Client: The target is a DNA-binding transcriptional regulator from the Pseudomonas syringae group, possibly just one domain of it. What is its site like?

Target sequence: MLNAHNVTSLCNLMSELYILLANAVAERWQSEDDLAPFMQSQQRLQASFEQQDVRMFVEESFNVMRAAYPFANNLYLEETVENLQPSMSRSYFLALEQRKAEMSEYLTLFGDMLAAVLTRDLAQIRVVLTRYCQRSCQLVLSALEAS

Starting binder: SNPTYQDFMDAANDAMEETKDDPKNQAVLKEVKKVLKENPGATAKELMRLVKEVFKDPANQPLFQLFQPLLVKNHK

Folding the sequences together gives this model.
């Protein structure tokens, strides 16, 4: 099912879907309460990194995108992300478990994405999420090559 | 609406109060305030870019994480 071509294709598609979600948050948040789920996710990512808990880190990395669904208000986008995400989540977990040091890079990228959301900087959101998805794709491809 | 210059300044001051017992955090936040004051006409995007540069050292990421929610705390 997952080979180098299919992983790359999935990552390219998921990158655009995540950009749509983050753009929706950036365009629609109005108050601290709207942003609280994303701030709480950042704290949980930080804590999981400090504990070196890859399971918690990966679970939170994907769960935070679900917090964006109400902002997008697009059931087809939600359905598509939910259908595709389990393959990415499992592959990412297995790969990251072998390279735990990389959690700090993903945590920094999450902070950069949140900063872009706070200032409604859609161009920066695209830059950050493209980089995030490219890095996670490279991580998964490396794990496939090693197996 | 975007966070204003005053929102950035208030966040820096609030973070300084929350970390008043930590000299390294105080020094970083004083630099944040200096950068903000040097750029009074800047947009929110420009101010955030400048502030992120001050926080770029990985050791300062927890302080940046404290700063971010303070930036929107009183945003209407």
């Amino acid at each position: 099912m997952l080979n180098a071509h299919n992983v790359t294709s999935l990552c390219n598609l998921m990158s655009e879907l995540y950009i749509l979600l983050a753009n929706a948050v950036a365009e629609r948040w109005q108050s601290e309460d709207d942003l609280a789920p994303f701030m709480q996710s950042q704290q949980r990512l930080q804590a999981s990194f400090e504990q070196q808990d890859v399971r918690m880190f990966v679970e939170e990395s994907f769960n935070v995108m679900r917090a964006a669904y109400p902002f997008a208000n697009n059931l087809y986008l939600e359905e598509t992300v939910e259908n595709l995400q389990p393959s990415m989540s499992r592959s990412y977990f297995l790969a990251l478990e072998q390279r735990k040091a990389e959690m700090s890079e993903y945590l920094t990228l999450f902070g950069d994405m949140l900063a872009a959301v706070l200032t409604r900087d859609l161009a920066q959101i695209r830059v950050v999420l493209t980089r995030y998805c490219q890095r996670s794709c490279q991580l998964v491809l490396s794990a496939l090559e090693a197996s | 609406s975007n966070p204003t210059y005053q929102d950035f300044m208030d966040a820096a001051n609030d973070a300084m109060e929350e970390t008043k017992d930590d000299p390294k955090n105080q020094a970083v936040l004083k630099e944040v305030k200096k950068v903000l004051k040097e750029n009074p006409g800047a947009t929110a995007k420009e101010l955030m870019r400048l502030v992120k540069e001050v926080f770029k050292d990985p050791a300062n990421q927890p302080l940046f994480q404290l700063f971010q929610p303070l930036l929107v705390k009183n945003h209407k």

Consultant: It is mostly helical, with the target's hydrophobic W29, L35, M39, A115 and L118 alongside polar Q42 and Q46 and acidic D112 and D121. The binder meets it mainly through helices 3 and 4. Every structure and binding outcome here is computed rather than measured.

Client: Is the first step, K52S, Q68L and H75F, likely to harm binding?

Consultant: No, it is likely beneficial, and this becomes the current lead. On helix 4, L68 trades hydrogen bonds to target Q42 and G111 for contact with A115, keeping M39 and L118. In the binder's tail, F75 stays against target W29 and adds Q30, while S52 on helix 3 gives up a salt bridge to target D112. Better hydrophobic packing may explain the gain, but no mutation is isolated.

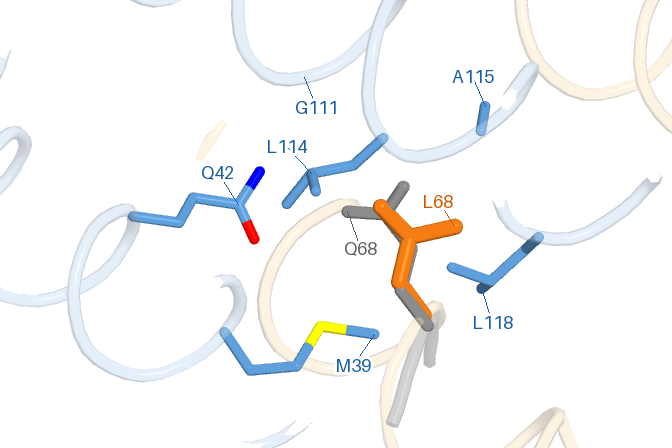
Q68L is shown with the old side chain gray, the new one orange, and target residues including M39, A115 and L118 blue. Only one of the repeated predictions is pictured each time, with dashes for its possible hydrogen bonds; the text follows the consensus of the predictions, so the two can differ.

Client: Does the A27E, Q65F and V72L variant bind less well than the current lead?

Consultant: Yes, far less well in the prediction. On helix 4, F65 loses the hydrogen bond to target Q46 while reaching L107 and G111, and L72 adds target E32 and M39. Binder position 27 has no lasting target contact either way.

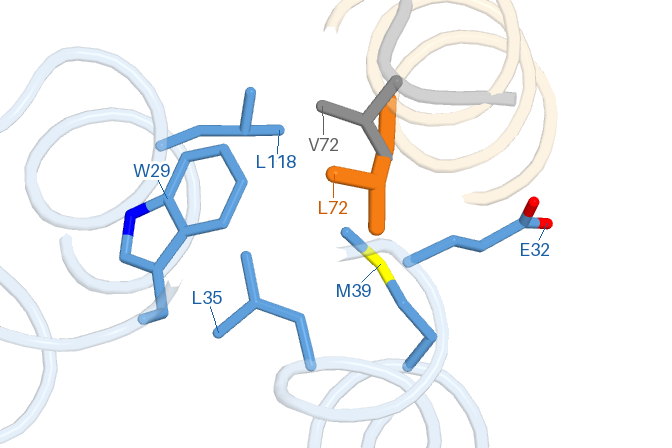
V72L is shown with target W29, E32, L35, M39 and L118.

Client: Is Q65F alone predicted to bind more strongly?

Consultant: No, it appears to bind much more weakly. The ring leaves target Q46 for M39, L114 and L118, and the binder shifts, losing contacts from its K45 and M48. Accommodating the ring may pull helix 3 out of place.

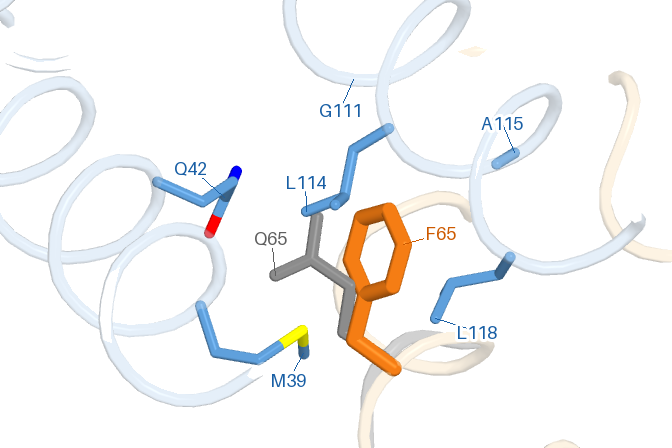
Q65F is shown near target M39, Q42 and L118, with the old binder laid onto the new pose.

Client: Is binding diminished with V72L alone?

Consultant: No, predicted binding is about the same, and the current lead stays. The longer side chain keeps target W29 and L35 and exchanges L118 for E32, suggesting that either aliphatic residue fits.

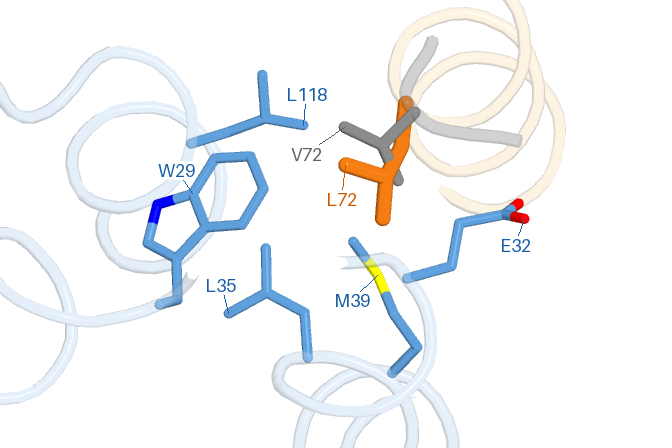
V72L appears beside target W29, E32, L35 and L118.

Client: Are K45R, L68F and P69I likely to be harmful?

Consultant: Yes, likely very harmful. Binder R45 gains hydrogen bonds to the backbone of target T119 and R120, F68 adds target L114, and I69 only grazes target M39, where proline rested. Binder F64 also loses target A115. Extra bulk may disturb the fit, but the contacts don't clearly explain so large a drop.

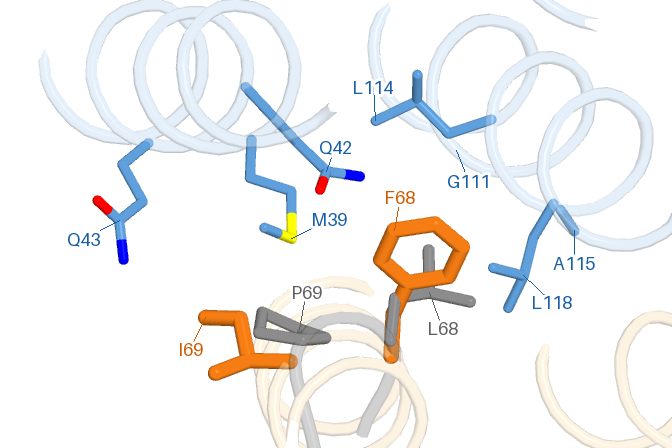
L68F and P69I are shown with target M39, Q43, L114 and A115.

Client: Does the M48F, Q61P and L68I variant bind less well?

Consultant: Yes, it is predicted to bind far less well, with no reliable placement on the target. In the current lead, M48 rests on target A115 and T119, Q61 on target T108, and L68 on the hydrophobic patch. Altered packing or a proline straining helix 4 could be responsible.

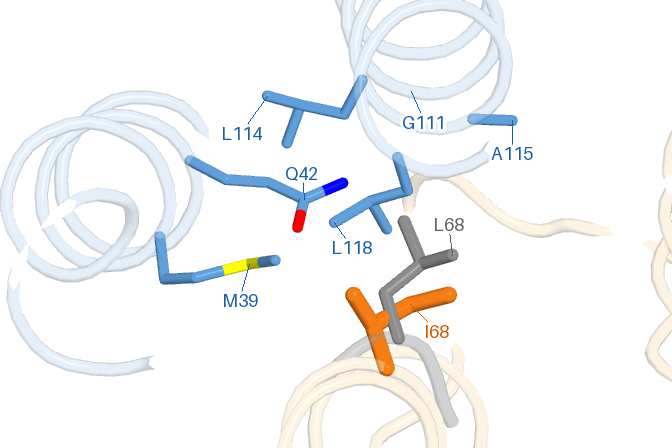
L68I is shown with target M39, A115 and L118.

Client: Is the N2T, P69S and V72L variant predicted to bind more strongly?

Consultant: Yes, it appears stronger and becomes the current lead. L72 keeps target W29, L35 and L118 and adds E32 and M39, while binder S69 and L68 ease away from M39. In the opening loop, T2 only brushes the target, as asparagine did. Since V72L alone is neutral, the gain presumably needs at least one of its companions.

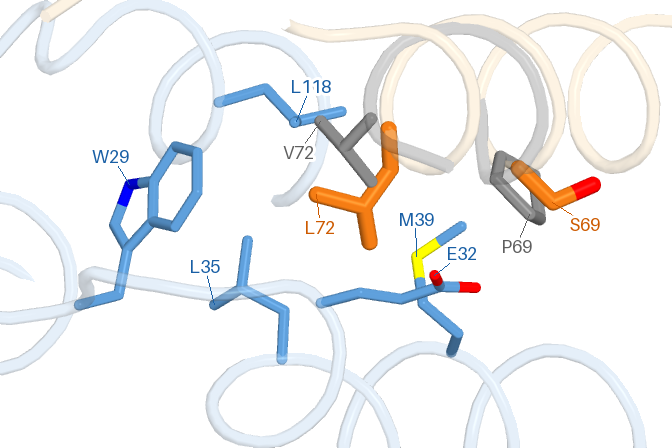
V72L and P69S are shown with target W29, L35, M39 and L118.

Client: Is binding diminished by Q65F in this new background?

Consultant: No, it is predicted to be about the same, and the mutation is not kept. F65 loses the hydrogen bond to target Q46 and lies against M39, Q42 and Q43. The earlier penalty thus seems to depend on context, perhaps on neighboring binder position 69.

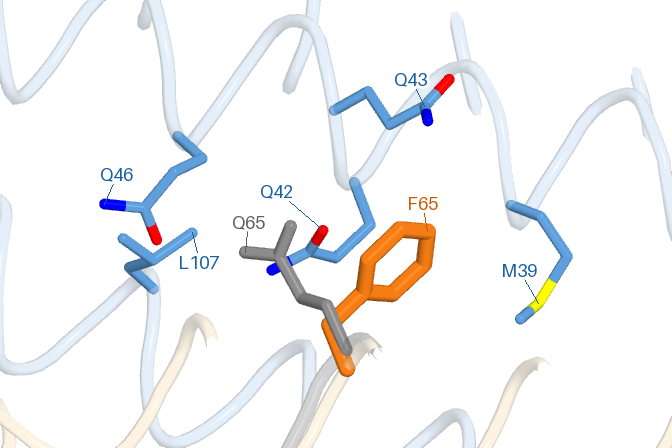
Q65F is shown with target M39, Q42, Q43 and Q46.

Client: Is M16L likely to be harmful?

Consultant: No, likely neutral, and the current lead stays. Neither hydrophobic side chain at this helix 1 position makes lasting contact with the target.

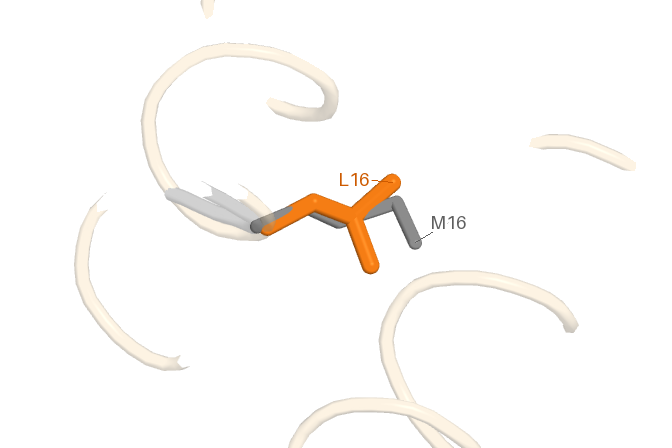
M16L is shown with no target residue close enough to draw.

Client: Does the L68E variant bind less well?

Consultant: Yes, far less well by prediction. Glutamate hydrogen-bonds to target Q42 and the A115 backbone and still touches L118, but loses leucine's packing against A115. Those bonds probably cannot repay the cost of burying a charge on a hydrophobic patch.

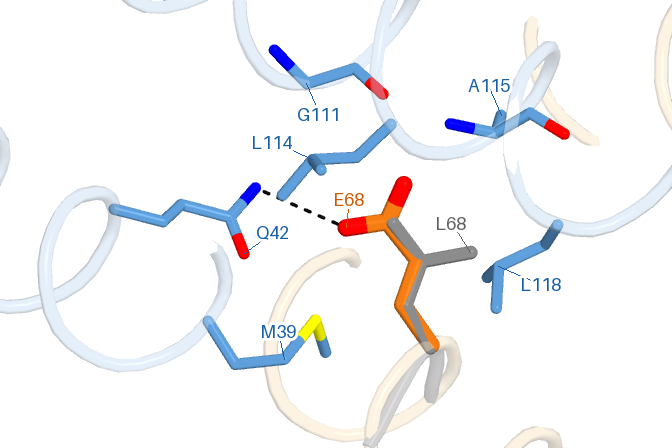
L68E is shown with target Q42, A115 and L118.

Client: Is the P3L, K45H and M48L variant predicted to bind more strongly?

Consultant: No, it appears far weaker, and no dependable bound arrangement emerges. Binder P3 only skims the target, whereas K45 and M48 hold helix 3 against target D121, A115 and T119. Disturbing that pair is a plausible but unproven cause.

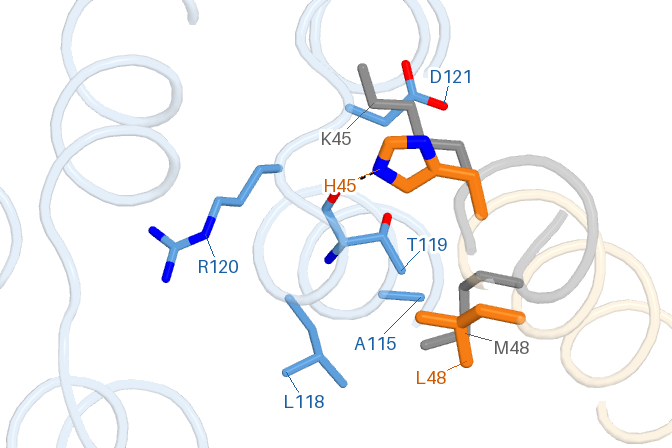
K45H and M48L are shown with target A115, T119 and D121.

Client: Is binding diminished with K45G, R49P and F64Y?

Consultant: Yes, predicted binding is greatly diminished, leaving the binder's position uncertain. This step removes both positive side chains facing target D121, including R49 with its salt bridge, and adds a hydroxyl to the ring on target G111 and A115. Glycine and proline may also destabilize helix 3.

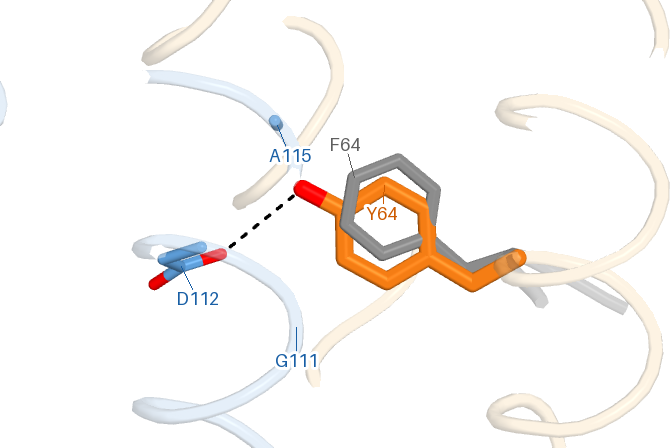
F64Y is shown with target G111, D112 and A115.

Client: Are K45E, P62T and F64E likely to be harmful?

Consultant: Yes, likely very harmful. E45 puts a negative charge near target D121, and E64 puts another near target D112 while losing the ring's packing. T62 loosens contact with target Q46. Charge repulsion is a reasonable explanation, though each mutation's share is unknown.

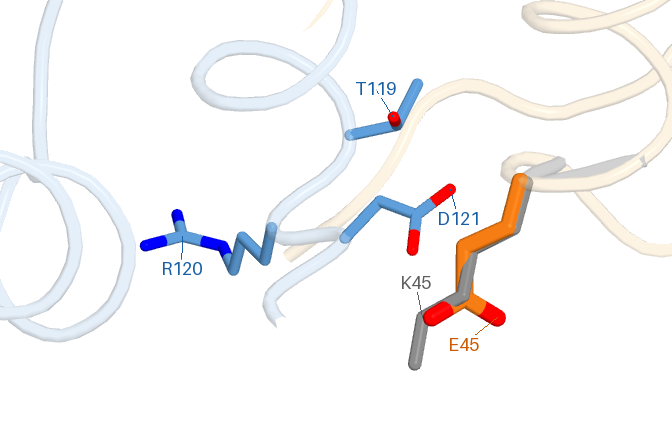
K45E is shown with target T119, R120 and D121.

Client: Does the N25K variant bind less well?

Consultant: No, it is expected to bind about as well, and is not carried forward. Neither residue at this helix 2 position steadily touches the target, so the added charge probably matters little.

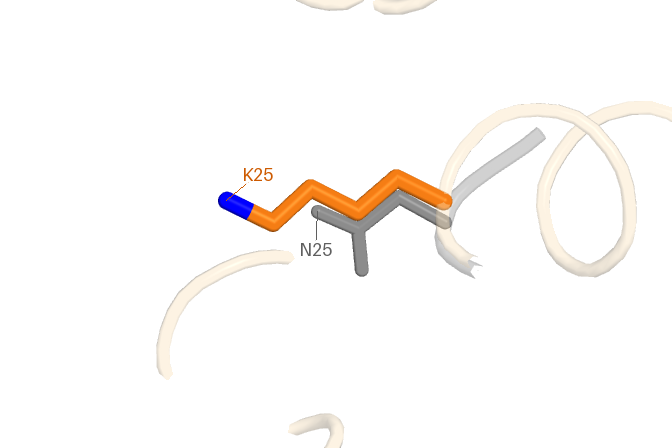
N25K is shown with no target residue near enough to include.

Client: Is the P58K, F64Y and L68I variant predicted to bind more strongly?

Consultant: No, it appears weaker. Y64 gains a hydrogen bond to target D112 but loses A115, and I68 leaves target A115 and L118 for M39 and G111. K58 loses proline's faint contacts. Uncovering target A115 may be the cost, which would suggest that shape matters as well as hydrophobicity.

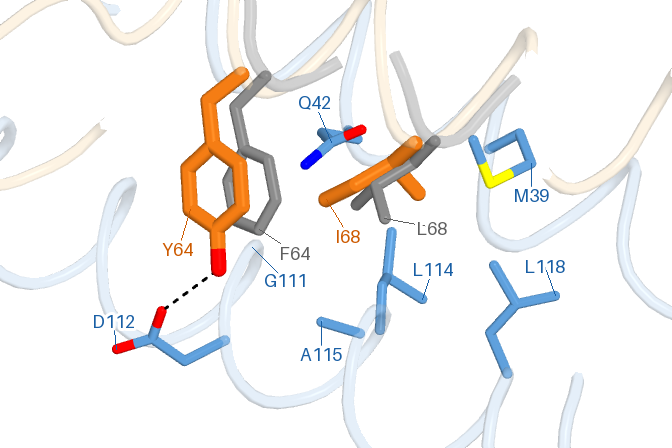
L68I and F64Y are shown with target G111, D112, A115 and L118.

Client: Is binding diminished with A59N?

Consultant: No, it is modelled as essentially unchanged, so the current lead stays. Although on helix 4, neither alanine nor asparagine here engages the target consistently.

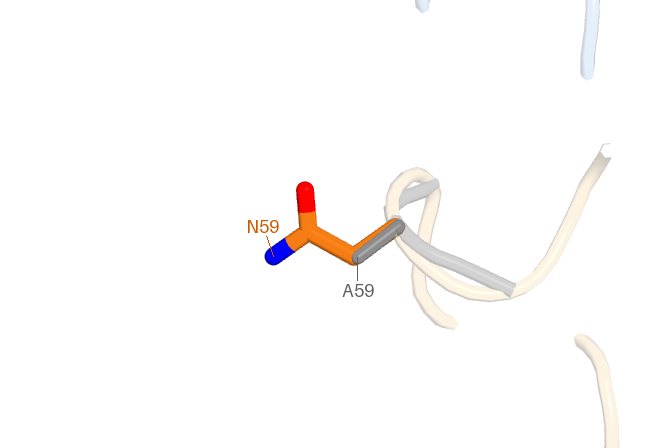
A59N is shown with no target residue within drawing range.

Client: Is P3F likely to be harmful?

Consultant: No, likely beneficial, and it is kept. Proline hardly reaches target L118 and T119, whereas phenylalanine settles against W29 and L118. Neighboring binder T2 gains a hydrogen bond to the backbone of target L118, though S1 loses its bond to target R120. The ring plausibly anchors the opening loop on the hydrophobic surface.

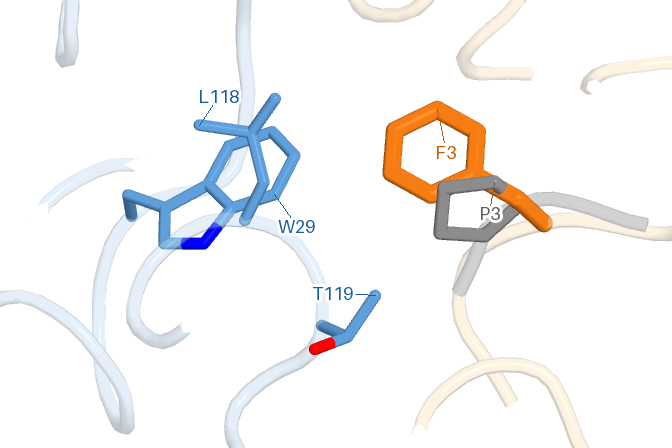
P3F is shown with target W29, L118 and T119.

Client: Which design is best overall?

Consultant: The one carrying N2T, P3F, K52S, Q68L, P69S, V72L and H75F. It is predicted to bind far better than the start, with a confidently modelled interface.

Final binder: STFTYQDFMDAANDAMEETKDDPKNQAVLKEVKKVLKENPGATAKELMRLVSEVFKDPANQPLFQLFLSLLLKNFK

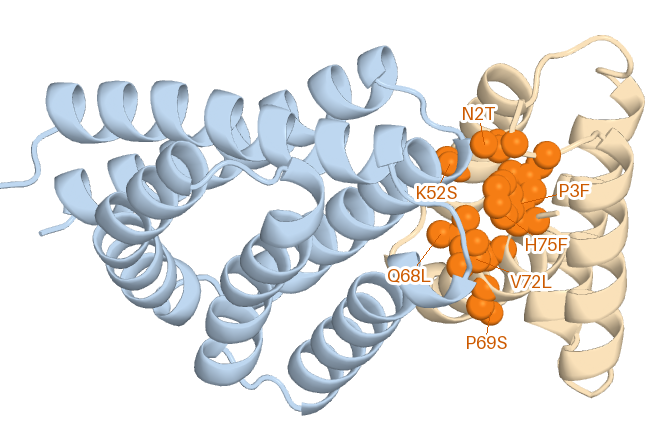
The final complex is shown with the target pale blue, the binder pale orange, and side chains that differ from the start as orange spheres.

Client: What does this target want from a binder?

Consultant: The predictions favor hydrophobic cover over target A115 and L118, supplied by binder M48, F64 and L68. Around target W29, they favor an aromatic ring at binder position 3, accompanied by F75 and leucine or valine at 72. At the polar edges, positive binder K45 and R49 suit target D121, and binder Q65 hydrogen-bonds to target Q46, with phenylalanine tolerated there in only one background.

They disfavor a negative charge at binder position 68. Less certainly, because those mutations come in groups, they also argue against acids facing target D112 and D121, new prolines in the contacting helices, and reshaping the side chains at binder positions 48, 64 and 68.